Improving a nanobody against an Actinomycetes protein, swap by swap

The target is an unannotated protein from an Actinomycetes bacterium, or possibly one domain of it: MEPLRWALMEASSLNIHQVSFTSSLANTAIDAAERELHVRYGPFAELPGLEASTFEPPTGVFLVATNSLGVVGGVGVRGITPHIGEVKRLWVHDEARRQGVASSLMSAVEEASCDLGFSMLVLETGPLQPEAVSLYHSLGFDQVDELPVSVSTHHEAIRFTKQIRA

The starting binder is a nanobody (VHH): QVQLQESGGGLVQAGGSLRLSCAAAGRTDDIALMGWFRQAPGKEREFVGTMRLSNGNTYYADSVKGRFIISRDNAKNTVYLQMNSLKPEDTAVYYCAAMDVSNFAKNEYNYWGQGTQVTVSS

Predicted starting complex, target first:
Amino acid sequence: MEPLRWALMEASSLNIHQVSFTSSLANTAIDAAERELHVRYGPFAELPGLEASTFEPPTGVFLVATNSLGVVGGVGVRGITPHIGEVKRLWVHDEARRQGVASSLMSAVEEASCDLGFSMLVLETGPLQPEAVSLYHSLGFDQVDELPVSVSTHHEAIRFTKQIRA
Amino acid sequence: QVQLQESGGGLVQAGGSLRLSCAAAGRTDDIALMGWFRQAPGKEREFVGTMRLSNGNTYYADSVKGRFIISRDNAKNTVYLQMNSLKPEDTAVYYCAAMDVSNFAKNEYNYWGQGTQVTVSS
Repeated sequence: MEPLRWALMEASSLNIHQVSFTSSLANTAIDAAERELHVRYGPFAELPGLEASTFEPPTGVFLVATNSLGVVGGVGVRGITPHIGEVKRLWVHDEARRQGVASSLMSAVEEASCDLGFSMLVLETGPLQPEAVSLYHSLGFDQVDELPVSVSTHHEAIRFTKQIRA
Repeated sequence: QVQLQESGGGLVQAGGSLRLSCAAAGRTDDIALMGWFRQAPGKEREFVGTMRLSNGNTYYADSVKGRFIISRDNAKNTVYLQMNSLKPEDTAVYYCAAMDVSNFAKNEYNYWGQGTQVTVSS
């Protein structure tokens, strides 16, 4: 594939936009993210419950990535304080991997978080998600021992923070 | 405690305008959002719009975008709802609501005014 043709196809095919957390598009992405977590950590792993109202403006947002094949990724942010947002449920479809979808979703959610008025993002991931750990480092997140706010108490969690424009 | 008092409601012809005011009194330093809800007879209370007080950013329900504008006067601890191009379906009791910092993670408004009636005649 020629670099120019690939870039034009990717630019014209990927759309990242806000949706309601309860929409069918969001449900597709959230369900896929949770199935992947259960594959990695077991079918009985307890996943934190997500309250839909916390992923709606003005205290949060949920984004989906779509192309001609449908929903290929998603990510949300919810406010923990008026200044700190927590990133949740980053997911990219297997067939859309290695095409910059995760980086595009993270860039979009950072921009949306700045617009919502957050100055810091926090997140947790697990030891069985090494590709997520690598991604967050590459995007300028700092790994920390403890978050400045309480979001969950999973003792094996790998924690990241990032100061963003605000 | 925070007390909220709405004013400015009334009767207006379709296509007209009204401005509602919400004055906040008490311990207002920890309020993160101030906004507006409305409830028509026999319907659920619905979100209209809100302002994030730290930066002045505003957010609106789709049904009022482009017609309603939230603004504030920090000297008077007052938030306004300018309602333009009013329609009969905007008829409702309008409530001012505020959310303090401790309720931000739950997205719960915990202070409410008593409401002011807006009636839009066709």

Every structure here is a computed model, and every binding outcome is a prediction drawn from such models, not a measurement. Residues are numbered sequentially along each chain, not by an antibody scheme.

The site takes in a target loop bearing P57, P58 and T59, a strand from G79 to T81 that leads into P82, and a helix end and loop from D115 to F118. The binder's CDR1 touches P58 and P82, its CDR2 reaches from P58 to the helix end, and its CDR3 lies against T59 and the strand. Each mutant is made from the best design so far, the incumbent, and is compared with it.

The first mutant combines A32W in CDR1 with F104L in CDR3. Binder A32 rests on target P82, while F104 lies against target T59, G79, T81, P82 and F118. The swaps leave the binder's predicted hold far looser than the incumbent's. No reliable pose emerges, so the cause could be the added bulk, the lost aromatic ring or both.

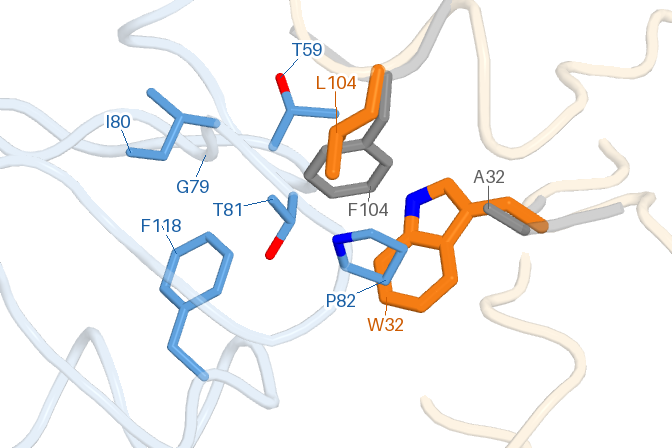
F104L and A32W, with old side chains gray and new ones orange, among blue target residues including T59, P82 and F118. Throughout, dashed lines are the polar contacts of just the one model drawn; a bond that most other predictions lack is treated as absent in the text.

The next pairs N57P with F104N. Binder N57, in CDR2, hydrogen-bonds to the backbone of target D115, and F104 bridges target T59 and P82. This mutant's affinity is estimated to be far lower than the incumbent's. Its placement is uncertain, but proline cannot donate a hydrogen bond, and a small polar asparagine is probably a poor substitute for a broad nonpolar ring.

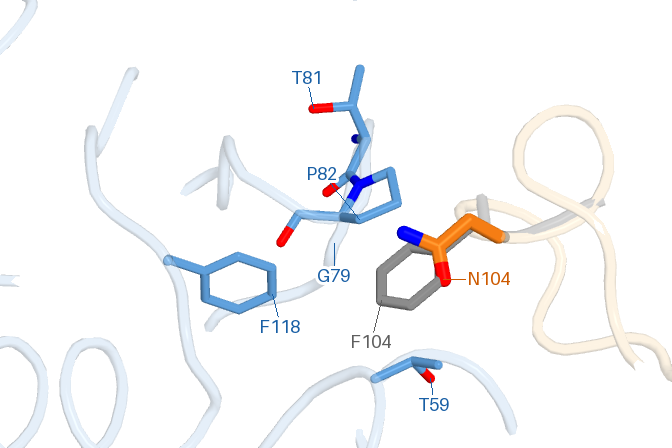
F104N, overlaid on the earlier pose, near target T59, P82 and F118.

R52L comes with F104Q, again replacing that ring. Binder R52, in CDR2, hydrogen-bonds to the target backbone at P58, P82 and L116 and leans on L116 and G117. Binding is expected to deteriorate sharply. The model offers no dependable contacts, though leucine's side chain cannot make arginine's bonds and glutamine is much more polar than phenylalanine.

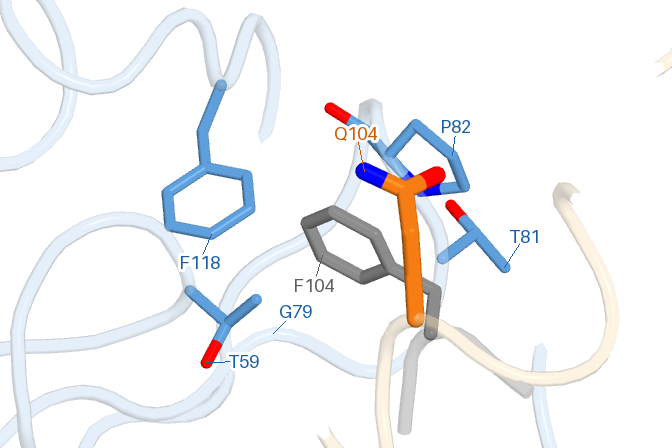
F104Q, overlaid on the earlier pose, near target G79, T81 and P82.

V101Y and F104R change two CDR3 residues that both touch target P82. Predicted affinity sinks far below the incumbent's, so the starting design stays. The binder cannot be placed with confidence. Tyrosine may crowd the proline, or arginine's charge may be unwelcome on this largely nonpolar patch.

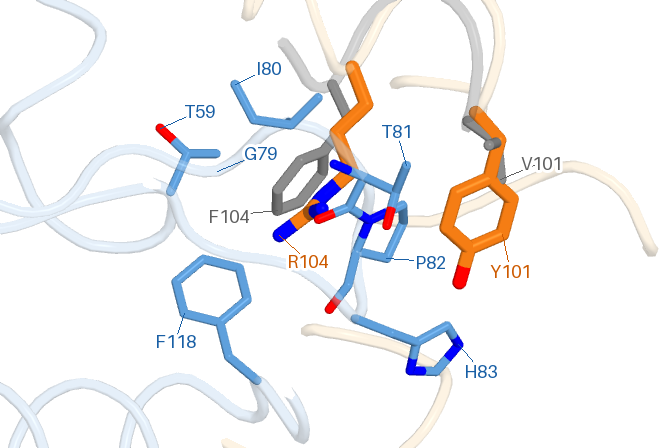
F104R and V101Y, overlaid on the earlier pose, near target P82, H83 and F118.

R52H and N55L both fall in CDR2. Binder R52 has its bonds to the target backbone, whereas N55 only grazes target L116 and G117. The swaps leave the modelled hold tighter, and this mutant becomes the incumbent. H52 keeps the bond to target P82 and touches G117, while L55 settles against target H83 and G117. Elsewhere, binder F47 and Y109 meet target P58, binder N107 gains a bond to the backbone of target E56, and binder N57 loses its bond to target D115. Better packing may outweigh the lost bonds, but neither swap can be credited alone.

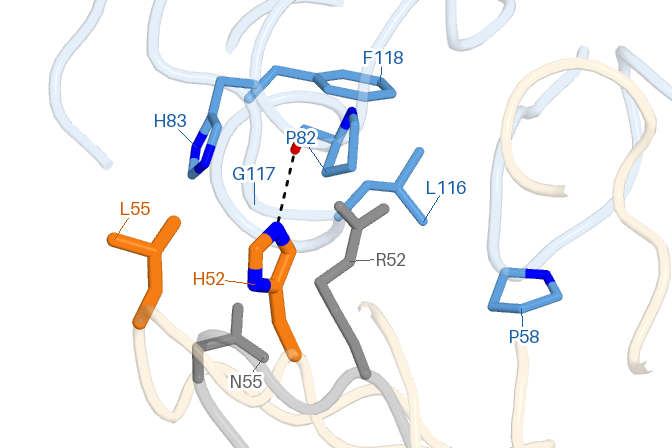
R52H and N55L beside target P82, H83, L116 and G117.

Y59L replaces a CDR2 tyrosine that now lies against target P57 and L116. The mutant's affinity is estimated to be higher than the incumbent's, so Y59L is carried forward with R52H and N55L. L59 sits on target P58, while binder F47 loses its contact there. A smaller aliphatic side chain plausibly fits the proline's nonpolar ring more comfortably.

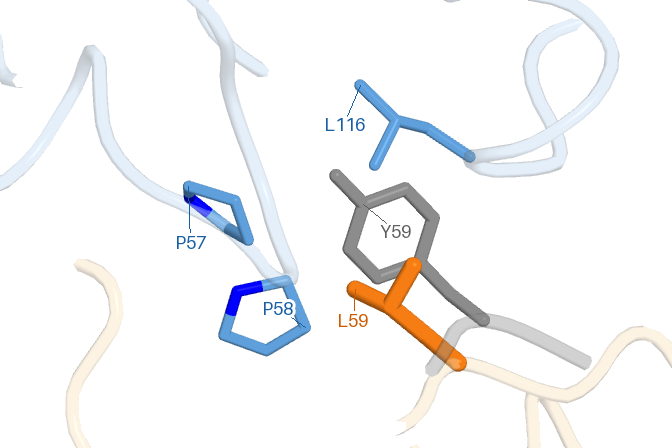
Y59L beside target P57, P58 and L116.

L33G is tried with F104L. Binder L33, in CDR1, touches target P58, and F104 still spans target T59, the strand and F118. Binding is predicted to deteriorate greatly, and no trustworthy pose is found. Both swaps remove nonpolar surface. Every mutant lacking F104 has fared badly, which suggests that the ring matters, although it has always been changed alongside another residue.

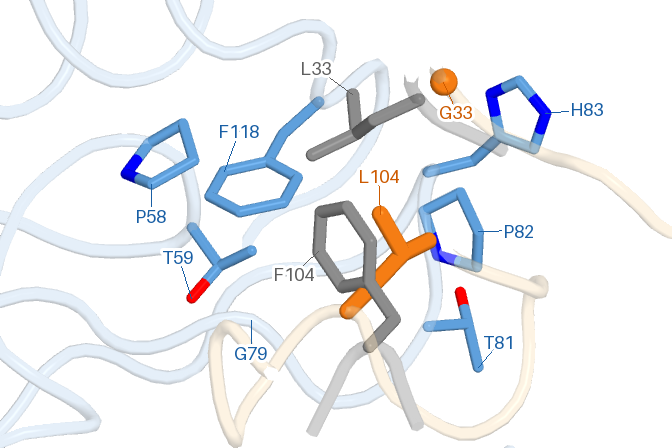
F104L and L33G, overlaid on the earlier pose, near target P58, T59 and P82.

T50H in CDR2 accompanies K106S in CDR3. Binder T50 rests on target P58, while K106 only brushes target S53 and T54. Computed affinity falls far below the incumbent's. H50 still meets target P58, binder F47 joins it, and S106 stays peripheral. These contacts do not explain the drop, though histidine may fit awkwardly in threonine's place.

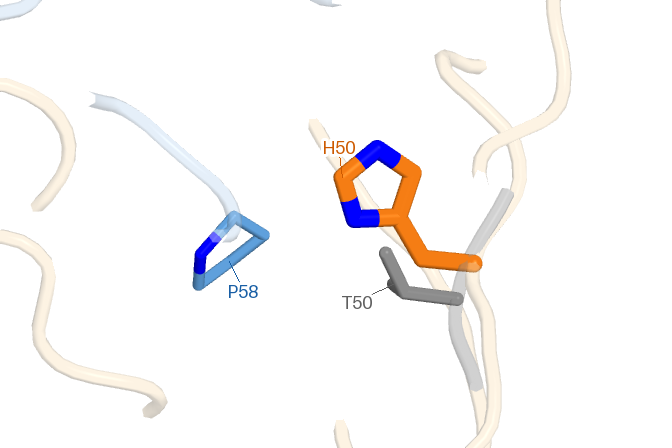
T50H beside target P58.

H52R restores the original arginine, together with A105S. Binder H52 bonds to the backbone of target P82, and A105, in CDR3, touches target I80. The pair leaves the predicted hold looser than the incumbent's. R52 bonds to the target backbone at P82 and L116, and S105 still touches I80. However, binder A32 loses target P82, and binder N57 loses a bond that it makes in the incumbent to the backbone of target C114. Arginine may displace its neighbours, or polar serine may suit the isoleucine less well.

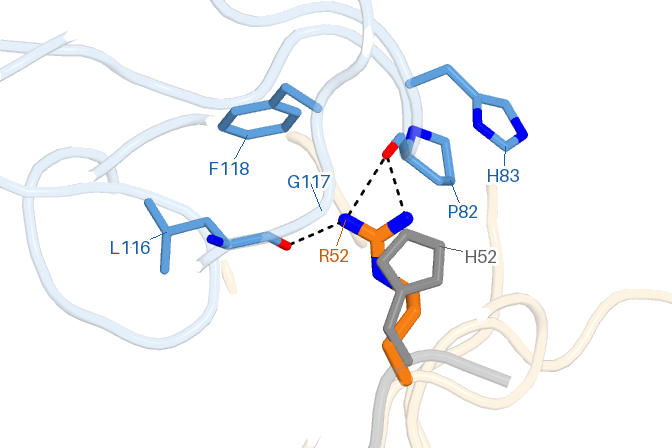
H52R beside target P82, L116 and G117.

V101I enlarges a CDR3 side chain resting on target P82. Affinity is estimated to be close to the incumbent's, and valine stays. I101 touches the same proline and nothing new, so the extra carbon seems tolerated but unproductive.

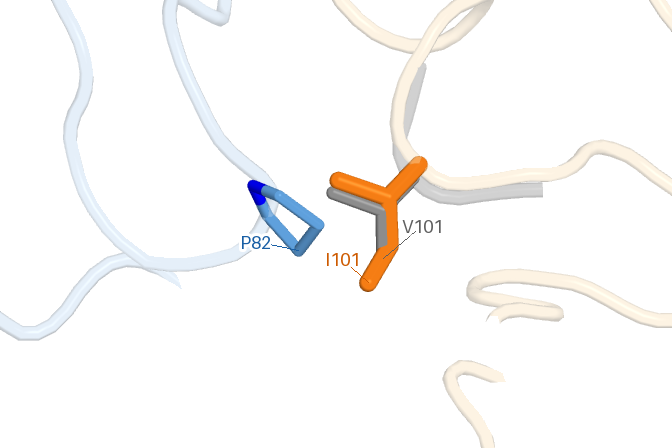
V101I beside target P82.

T50M changes only the CDR2 threonine on target P58. Binding is expected to deteriorate steeply. M50 still touches the proline, so no lost contact accounts for the result. As with histidine, the larger side chain may fit this spot poorly.

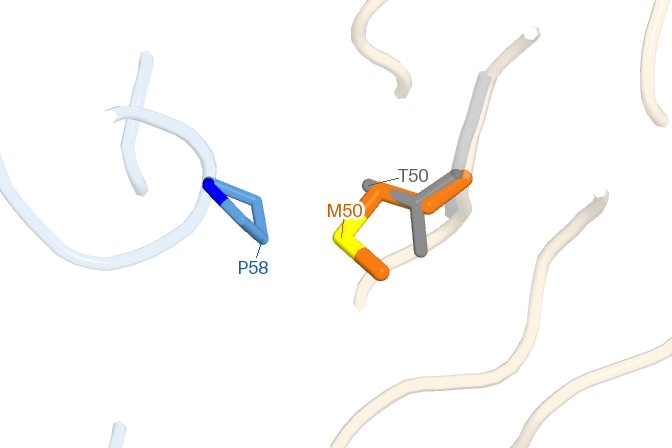
T50M beside target P58.

H52N and A105Y alter the binder residues that meet the backbone of target P82 and target I80, respectively. Predicted affinity sinks below the incumbent's. N52 loses the bond and merely skims target L116, Y105 stays on target I80, and binder N57 again loses its bond to target C114. The missing bonds are a plausible cause, though tyrosine's bulk may contribute.

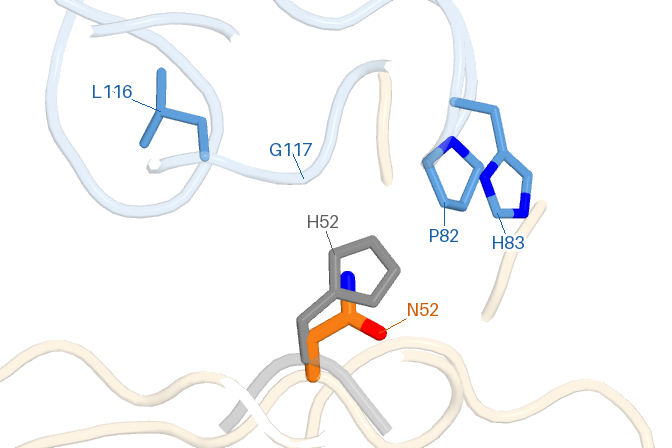
H52N beside target P82, H83 and L116.

S54D and L55N change neighbours in CDR2. Binder S54 hardly reaches target H83, and L55 lies on target G117. The swaps leave the modelled hold about as it was, and neither is kept. D54 forms a hydrogen bond to target H83, while N55 makes only glancing contact. A gained bond may offset lost packing, or both positions may matter little.

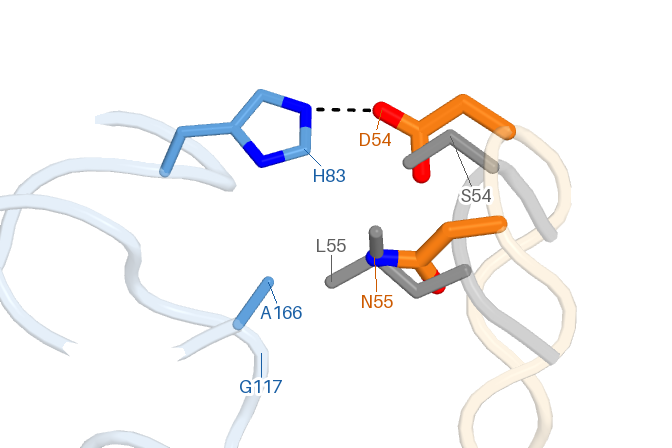
L55N and S54D beside target H83, G117 and A166.

L55H is paired with N57I. Binder L55 covers target G117, and N57 bonds to the target backbone at C114 and D115. Affinity is estimated to be far lower than the incumbent's, and the pose is too uncertain to read. A helix end typically exposes backbone carbonyls, so losing a donor at binder position 57 is a reasonable suspect, although L55H may share the blame.

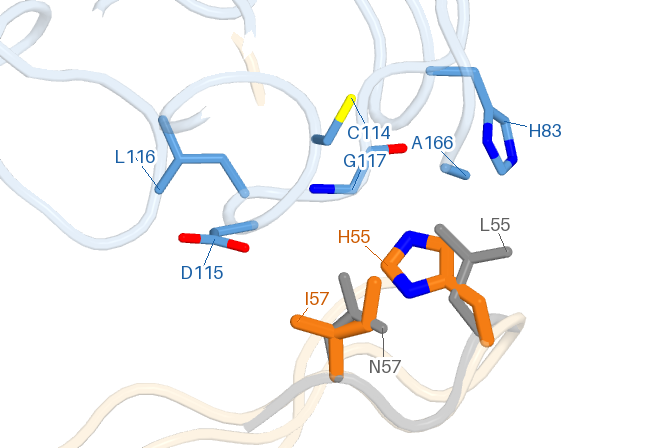
N57I and L55H, overlaid on the earlier pose, near target C114, D115 and G117.

N107H replaces a CDR3 asparagine that bonds to the target backbone at S53, E56 and P57, and both bonds to and rests on target T59. Binding is predicted to deteriorate severely. H107 keeps the bonds to target S53 and T59 and adds packing against S53 and T54, and binder F47 regains target P58. The bonds to target E56 and P57 vanish, however. The compact amide probably matches this loop's backbone in a way that a ring cannot.

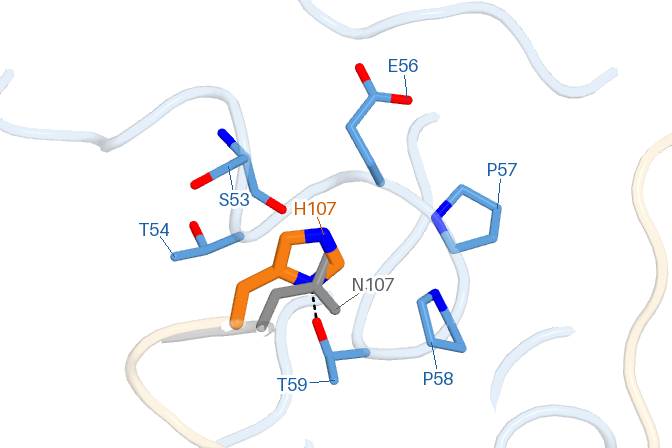
N107H beside target S53, E56, P57 and T59.

K106R exchanges one positive CDR3 side chain for another at the fringe of target S53 and T54. Computed affinity stays about level with the incumbent's, and lysine remains. R106 is just as marginal a contact, which probably explains the indifference.

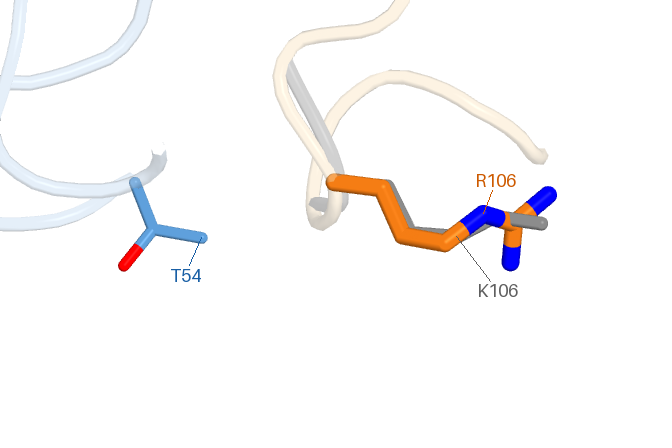
K106R beside target T54.

T50A and S54R change the binder threonine on target P58 and the serine that skims target H83. They leave the predicted hold far looser than the incumbent's. A50 still touches target P58, now joined by binder F47, and R54 scarcely meets the target, so the contacts give no clear reason. Smaller and larger replacements for T50 have both fared badly, hinting that threonine's branched shape or hydroxyl matters, though R54 may contribute here.

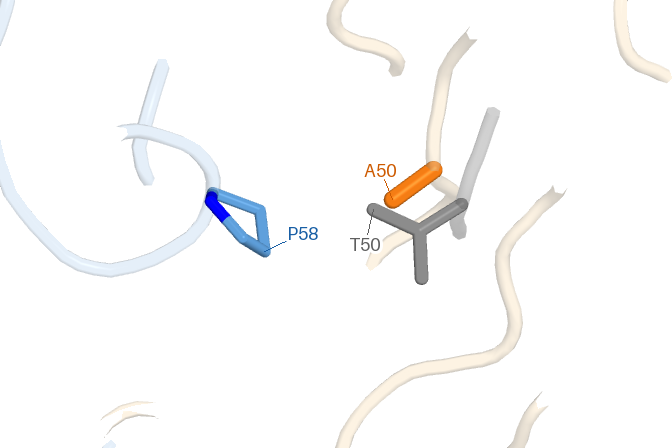
T50A beside target P58.

N57K comes with Y109F. Binder N57 bonds to the backbone of target C114 and D115, and Y109, in CDR3, touches target P58. Affinity is estimated to be higher than the incumbent's, and both swaps are kept. K57 retains the bond to target C114 and reaches target A166, while F109 stays on target P58 and binder F47 returns there. Unlike proline or isoleucine, lysine can still donate a side-chain hydrogen bond, and its charge may suit the helix's C-terminal end. Phenylalanine keeps a ring against the proline. Either swap, or both, could supply the gain.

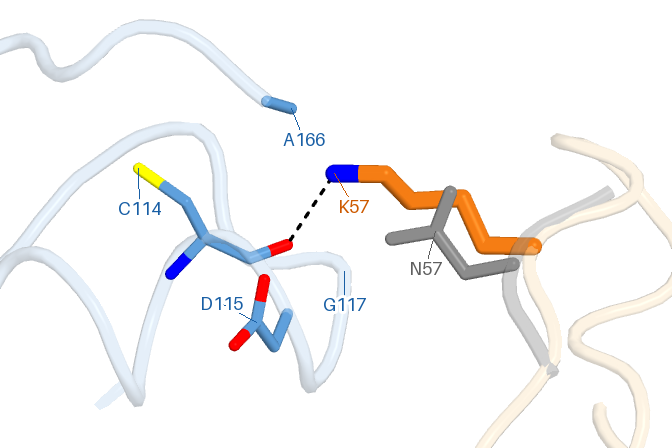
N57K beside target C114, D115 and A166.

The best design overall carries R52H, N55L, N57K, Y59L and Y109F, and is predicted to bind far better than the start: QVQLQESGGGLVQAGGSLRLSCAAAGRTDDIALMGWFRQAPGKEREFVGTMHLSLGKTLYADSVKGRFIISRDNAKNTVYLQMNSLKPEDTAVYYCAAMDVSNFAKNEFNYWGQGTQVTVSS

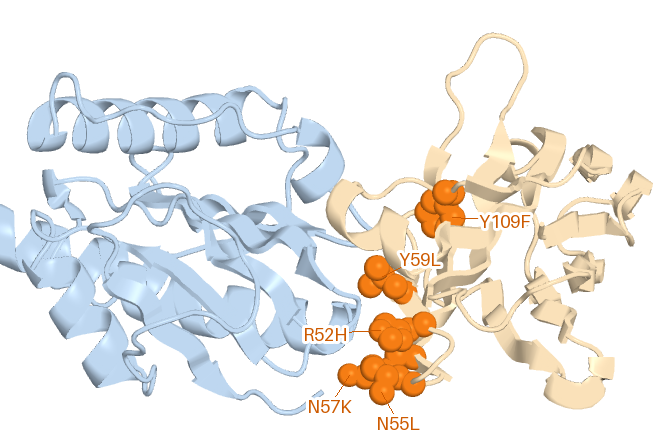
The final complex, with the target pale blue, the binder pale orange and the side chains that differ from the start as orange spheres.

The predictions favor a binder that surrounds two target prolines with well-fitted, mostly nonpolar side chains. Target P58 takes binder L33, F47, T50, L59 and F109, with single swaps supporting leucine over tyrosine at 59 and threonine over methionine at 50. Target P82 takes binder A32, valine or isoleucine at 101, and the aromatic F104, which also reaches target T59 and F118. Around these contacts, the models favor hydrogen bonds to the target backbone: asparagine at binder position 107 and, on the evidence of paired swaps, histidine at 52 and a donor such as lysine at 57.

The predictions argue against replacing binder T50, F104 or N107, and against giving up the donor at 57. Modest changes at the rim, such as K106R or S54D with L55N, appear tolerated but bring no expected gain.